# Side-chain changes in a minibinder against a DUF2958 protein

The target was a DUF2958 domain-containing protein from Pirellulaceae, and the sequence used may represent a single domain of it. The modelled binding site consisted mostly of loops, with a few residues contributed by strands.

Target sequence: MTKRALAAFCFLPHFIVQHPRTKSPAHTLLTKGILAKLPTLGATSENRDPIVQVKWFTPDANWTWWVIEYDPESRIAYGLVRGLEQEFGTFALDEIEECRGALGLPVERDLHFDPQPVSQVMNRA

The starting design was a helical minibinder of 63 residues: MEYYLELFDKYPPDVVYDGLINLYKNAAENGNEEGRKEMIEVMRAFRDRYSEKFPDWIEKELA

On the target, the site included the loop from T58 to N62, a nonpolar patch formed by A102, L103 and L105, and ionizable residues such as K55, R82, D110 and H112. Structures were computed rather than measured, and each effect on binding was judged from a prediction model's assessment of the interface. Every variant was made from the incumbent, the best design up to that point, and compared with it.

## 1. V15F

Predicted affinity fell with V15F, and the starting design remained the incumbent. V15, in the binder's second helix, had rested against target A102. The variant could not be placed reliably on the target, so no contacts were available to explain the loss.

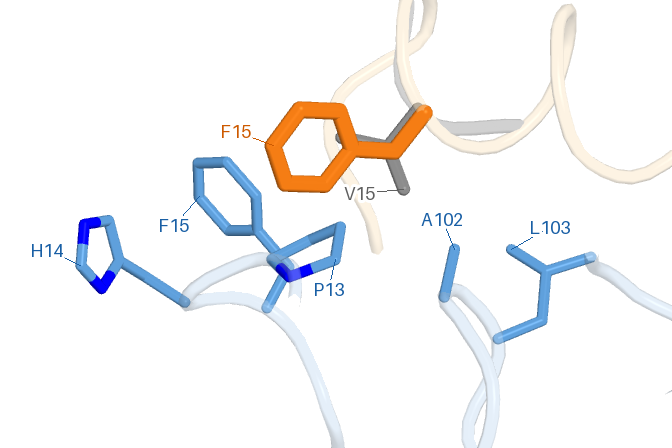
V15F laid onto the earlier pose near target P13, H14, F15, A102 and L103, with the old side chain gray, the new one orange and target residues blue. Each close-up shows one of several predicted models, with close polar atoms joined by dashes; the text goes by what most predictions agree on, which may be fewer bonds.

## 2. N22K

N22K came out behind in the prediction and was discarded. Binder N22, in helix 2, had lain against target D60 and A61. A lysine might in principle pair with that aspartate, but the model found no dependable binding arrangement. Complementary charge alone was apparently insufficient here.

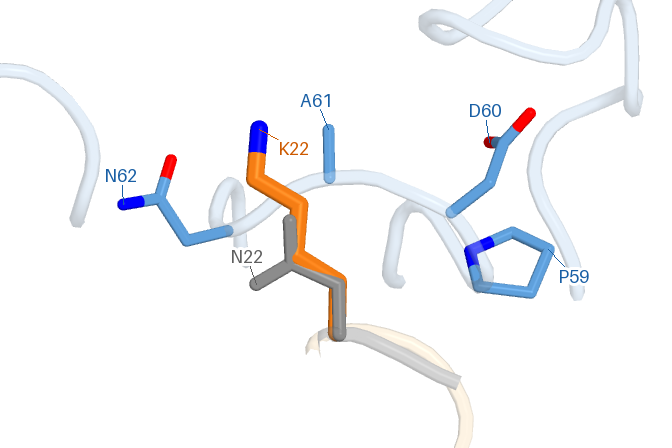
N22K laid onto the earlier pose, beside target P59, D60, A61 and N62.

## 3. N22H

With N22H, predicted affinity fell, so asparagine stayed. Its contacts with target D60 and A61 gave way to an uncertain placement of the binder. Histidine, like lysine, is larger than asparagine, which suggested that a compact polar group suited this loop.

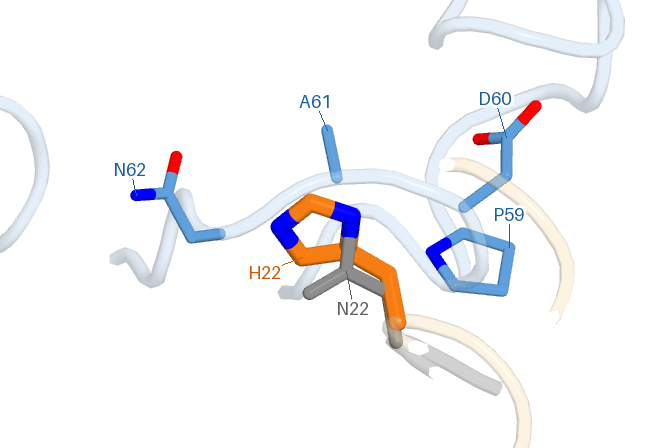
N22H with target P59, D60, A61 and N62.

## 4. E29V

E29V left predicted affinity about the same and was not adopted. The glutamate in binder helix 2 had formed a salt bridge with target R82, whereas valine only grazed target K55. The bridge probably contributed little overall, as often happens when water competes for charged groups.

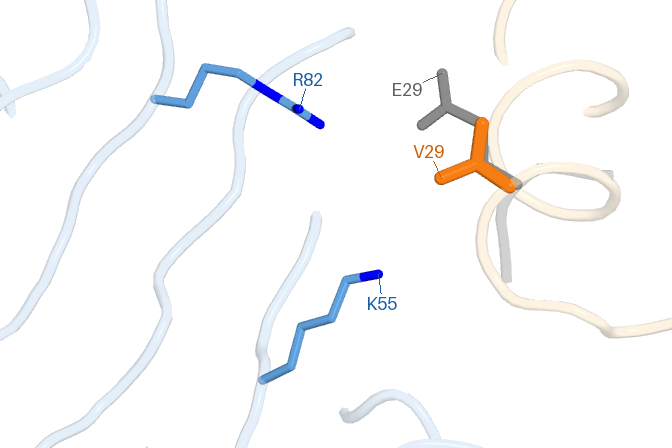
E29V beside target K55 and R82.

## 5. N32D

Predicted affinity rose with N32D, and this variant became the incumbent. The residue lay in the binder loop between helices 2 and 3, and both side chains leaned against target H112. Aspartate adds a negative charge with little difference in shape and may have suited the histidine better, although the unchanged contact did not itself explain the gain.

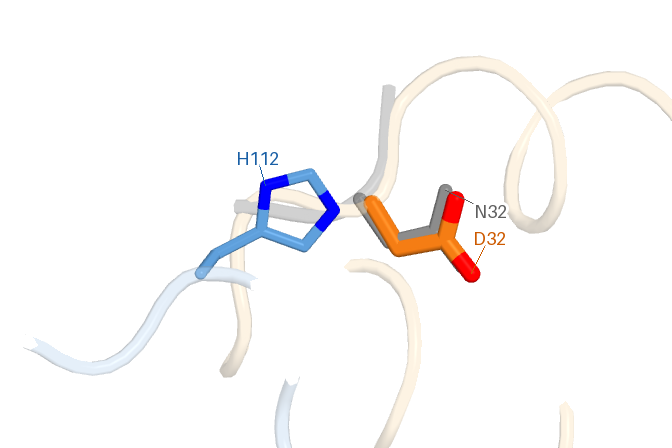
N32D next to target H112.

## 6. L23V

L23V came out far behind the N32D incumbent in the prediction and was set aside. Binder L23, in helix 2, had nestled against target P59, D60 and L105, with its backbone hydrogen-bonded to that of P59. The variant had no trustworthy pose. In this particular background the binder may have depended on leucine's longer reach, but no modelled contacts could confirm that.

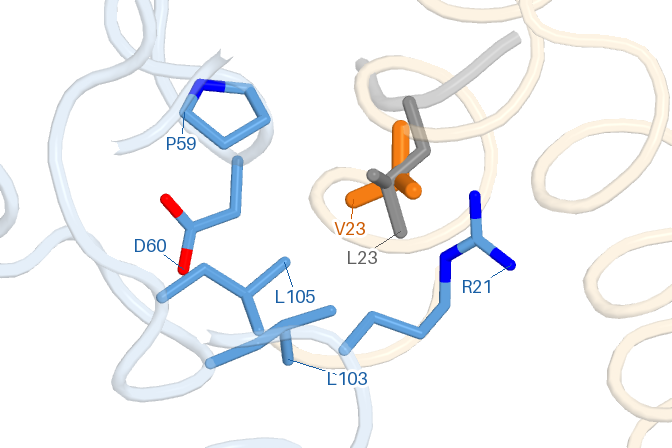
L23V among target R21, P59, D60, L103 and L105.

## 7. Y11L

Y11L came out ahead in the prediction and was carried forward with N32D. In the incumbent, Y11 met target L103 from the loop after binder helix 1. Leucine preserved that contact, while binder Y3 gained one with target V17. An aliphatic side chain appeared sufficient for this nonpolar patch, and its smaller size may have let the first helix settle differently.

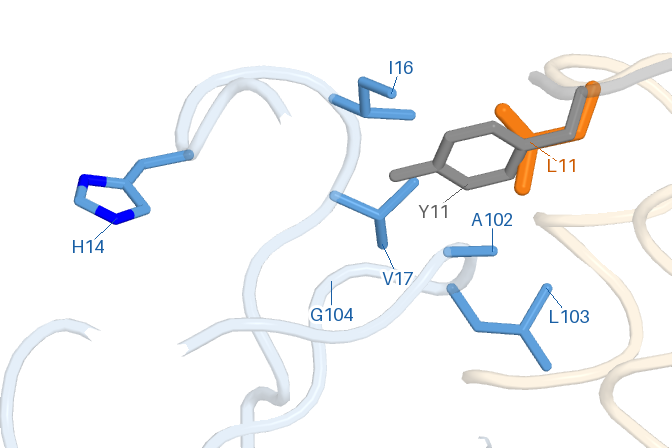
Y11L with target H14, I16, V17, A102, L103 and G104.

## 8. G35R

Predicted affinity rose sharply with G35R, making Y11L/N32D/G35R the incumbent. The glycine in binder helix 3 had made no lasting contact with the target, whereas arginine formed a salt bridge with target E108. Binder D32 also recovered its contact with target H112, which had lapsed in the preceding incumbent, while binder Y3 parted from target V17 and P20. The likeliest source of the gain was the long, positive side chain reaching a carboxylate that glycine could not engage.

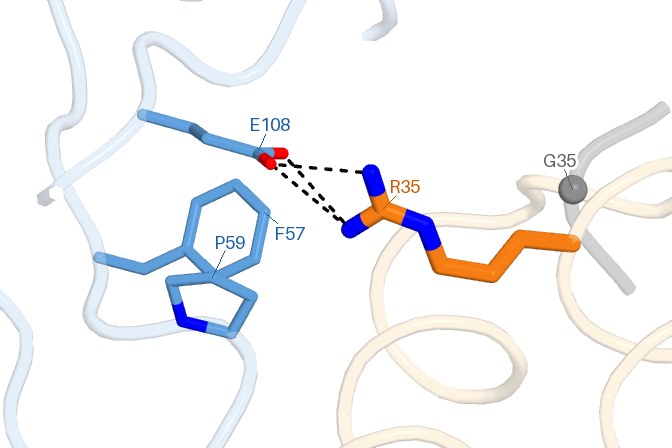
G35R with target F57, P59 and E108.

## 9. N22I

N22I caused a large fall in predicted affinity and was dropped. Isoleucine still touched target D60 and A61, but the surrounding interface rearranged. Binder L23 lost its backbone hydrogen bond to target P59, and binder L11 and N26 left target L103 and F57, respectively. New contacts from binder K10, L11 and L20 to target V17, F15 and L103, in that order, did not compensate. A branched, nonpolar residue probably sat poorly against this polar stretch of loop.

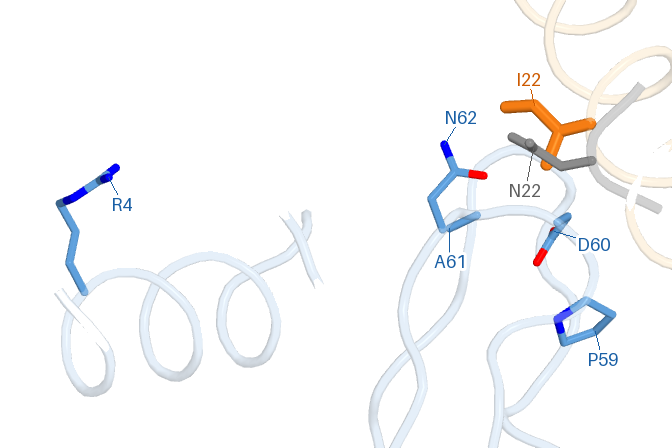
N22I near target R4, P59, D60, A61 and N62.

## 10. D32H

The prediction put D32H far behind, and aspartate was retained. Whereas binder D32 had rested on target H112, histidine merely brushed target E108. Binder Y3 and L11 lost their respective contacts with target L105 and L103, and the backbone bond between binder L23 and target P59 disappeared. Together with N32D, this suggested a preference for a small, negative side chain in the binder loop.

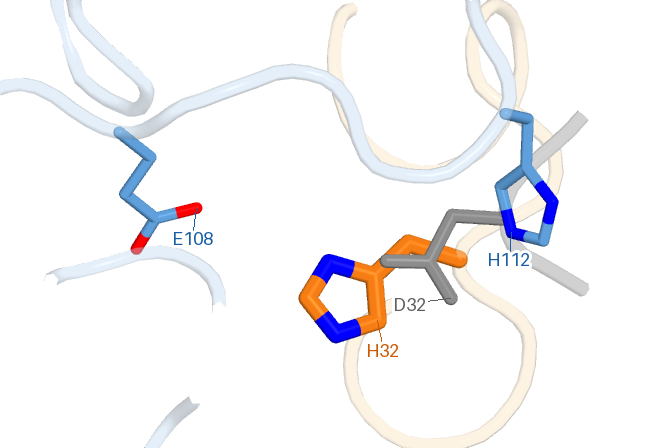
D32H alongside target E108 and H112.

## 11. Y4L

Y4L was roughly level with the incumbent in the prediction and did not replace it. The tyrosine in binder helix 1 had lain along target R21 and hydrogen-bonded to it, while leucine made only marginal contact with target L103. The tyrosine's interactions therefore seemed dispensable.

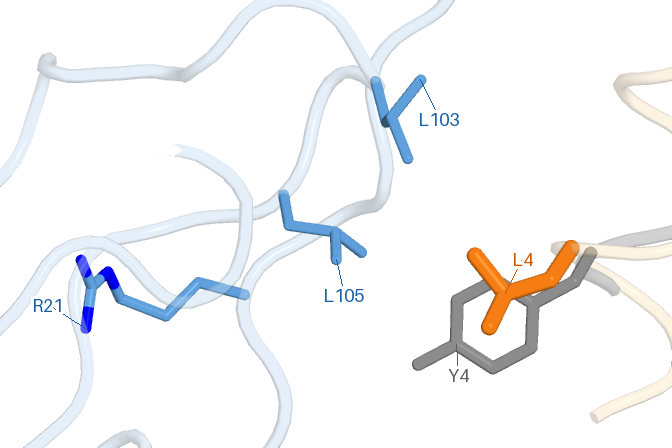
Y4L with target R21, L103 and L105.

## 12. V15Y

Predicted affinity held about steady with V15Y, so valine was kept. Tyrosine maintained the contact with target A102. Binder L7 and L11 both gained contact with target V17, while binder Y3 lost a hydrogen bond to the backbone of target L103, and these effects may have cancelled. Since an aromatic ring fitted here, bulk alone could not account for the result of V15F, which was made in a different background.

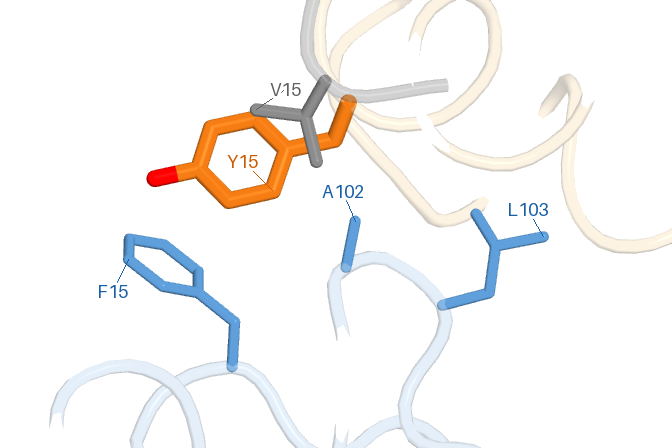
V15Y near target F15, A102 and L103.

## 13. G31Y

With G31Y, predicted affinity fell steeply, and the incumbent stood. This glycine in the binder loop had only skimmed target H112, and tyrosine found no stable partner. Binder L23 lost its backbone bond to target P59, while binder N26 and N30 separated from target F57 and D110, respectively. Glycine permits backbone angles that other residues disfavor, so it may have shaped the turn that positioned helix 2.

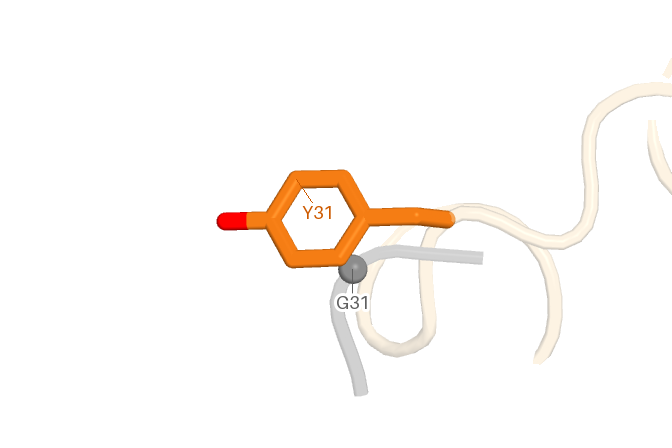
G31Y, with no target residue close enough to be drawn.

## 14. L20R

L20R finished far behind in the prediction and was not kept. L20, in binder helix 2, had made only glancing contact with target L103, and the arginine variant yielded no reliable complex. A charge may have been unwelcome beside that nonpolar patch or may have disturbed the binder's own packing, but the contacts left the cause open.

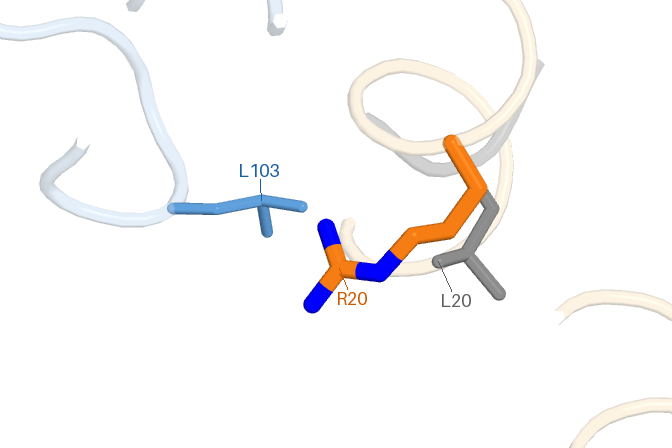
L20R laid onto the earlier pose, next to target L103.

## 15. L23V

Made this time in Y11L/N32D/G35R, L23V left predicted affinity essentially unchanged, and leucine stayed. Valine kept the backbone hydrogen bond to target P59 and the contact with target D60, but gave up packing against P59 and L105. Binder N22 gained a hydrogen bond to the backbone of target D60. The contrast with variant 6 suggested that the intervening changes, Y11L/G35R, had made the interface more tolerant of a shorter side chain.

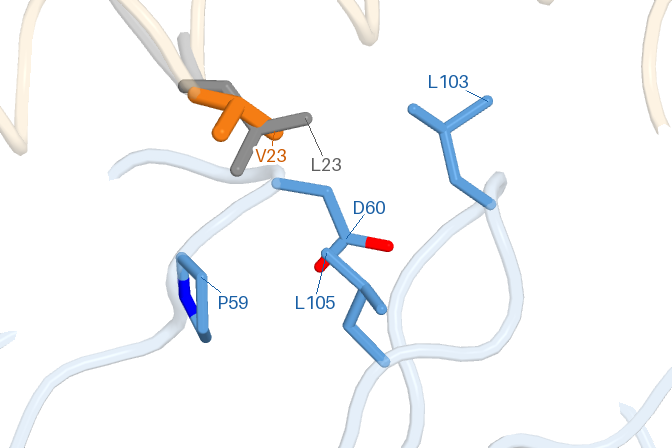
L23V with target P59, D60, L103 and L105.

## 16. N26D

Predicted affinity fell heavily with N26D, which was rejected. From binder helix 2, N26 had contacted target F57 and hydrogen-bonded to the backbone of target T58, P59 and A61. Aspartate scarcely reached P59, and the pose shifted. Binder N22 left target D60 and A61, while binder Y3 moved from target L105 to V17 and Q18. Asparagine's amide can donate hydrogen bonds to backbone carbonyls and a carboxylate cannot, which probably explained the loss.

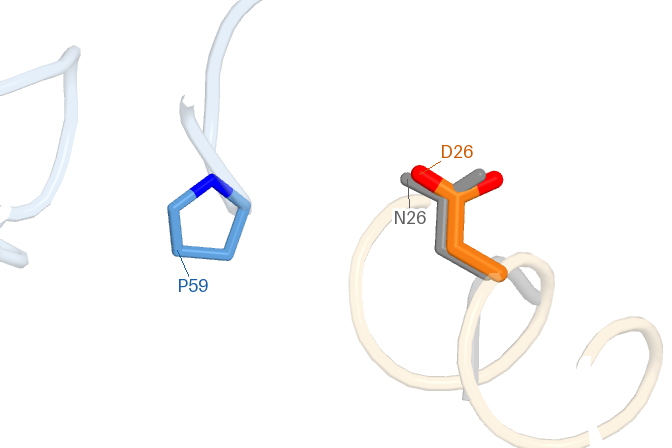
N26D near target P59, with the old binder laid onto the new pose.

## 17. G19N

G19N came out behind in the prediction, leaving the incumbent in place. The glycine in binder helix 2 had lightly touched target D60 and L103. Asparagine lay against target P59 and hydrogen-bonded to the backbone of P59 and A61, but in a different pose. The absence of a side chain may have allowed a close approach that was worth more than the added bonds.

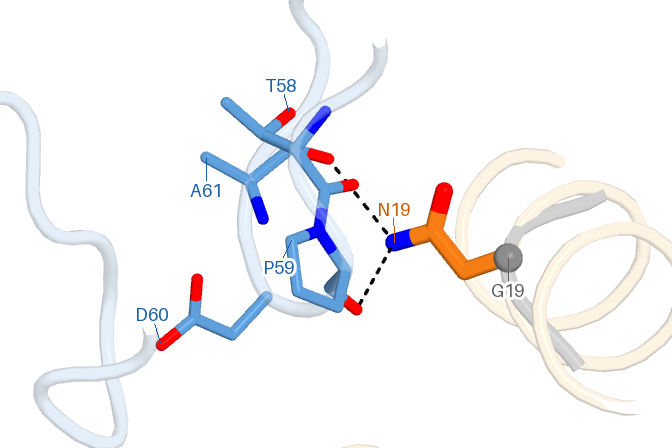
G19N with target T58, P59, D60 and A61, the old binder being laid onto the new pose.

## The final design and the target's preferences

The best design overall was Y11L/N32D/G35R, which came out far ahead of the start in the prediction and had a confidently modelled interface.

Final sequence: MEYYLELFDKLPPDVVYDGLINLYKNAAENGDEERRKEMIEVMRAFRDRYSEKFPDWIEKELA

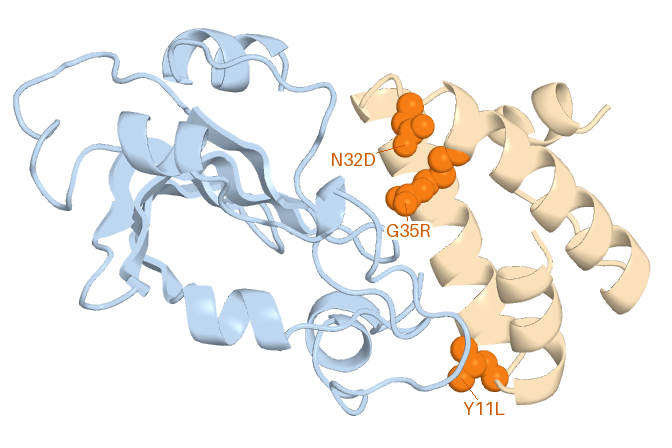
The final complex, with the target pale blue, the binder pale orange and the side chains that differ from the start as orange spheres.

The predictions favored a binder whose second helix fitted closely against the target loop from T58 to A61. Asparagine was preferred at binder position 26, apparently as a hydrogen-bond donor, and at position 22, where larger or nonpolar residues did worse. Binder L23 supplied a backbone bond to target P59, and leucine was the safer choice because valine was tolerated only in the later background.

Around this center, the predictions favored arginine at binder position 35 to reach target E108, aspartate at 32 beside target H112, and leucine at 11 against target L103. Binder positions 4 and 29 each gave up a polar interaction at little predicted cost, while position 15 accepted valine or tyrosine.

The predictions argued against replacing binder G19 or G31 with the larger residues tried, and against arginine at 20, aspartate at 26, histidine at 32 and, in the starting background, phenylalanine at 15. Overall, they favored adding complementary charge around the central helix while preserving its fit to the target backbone.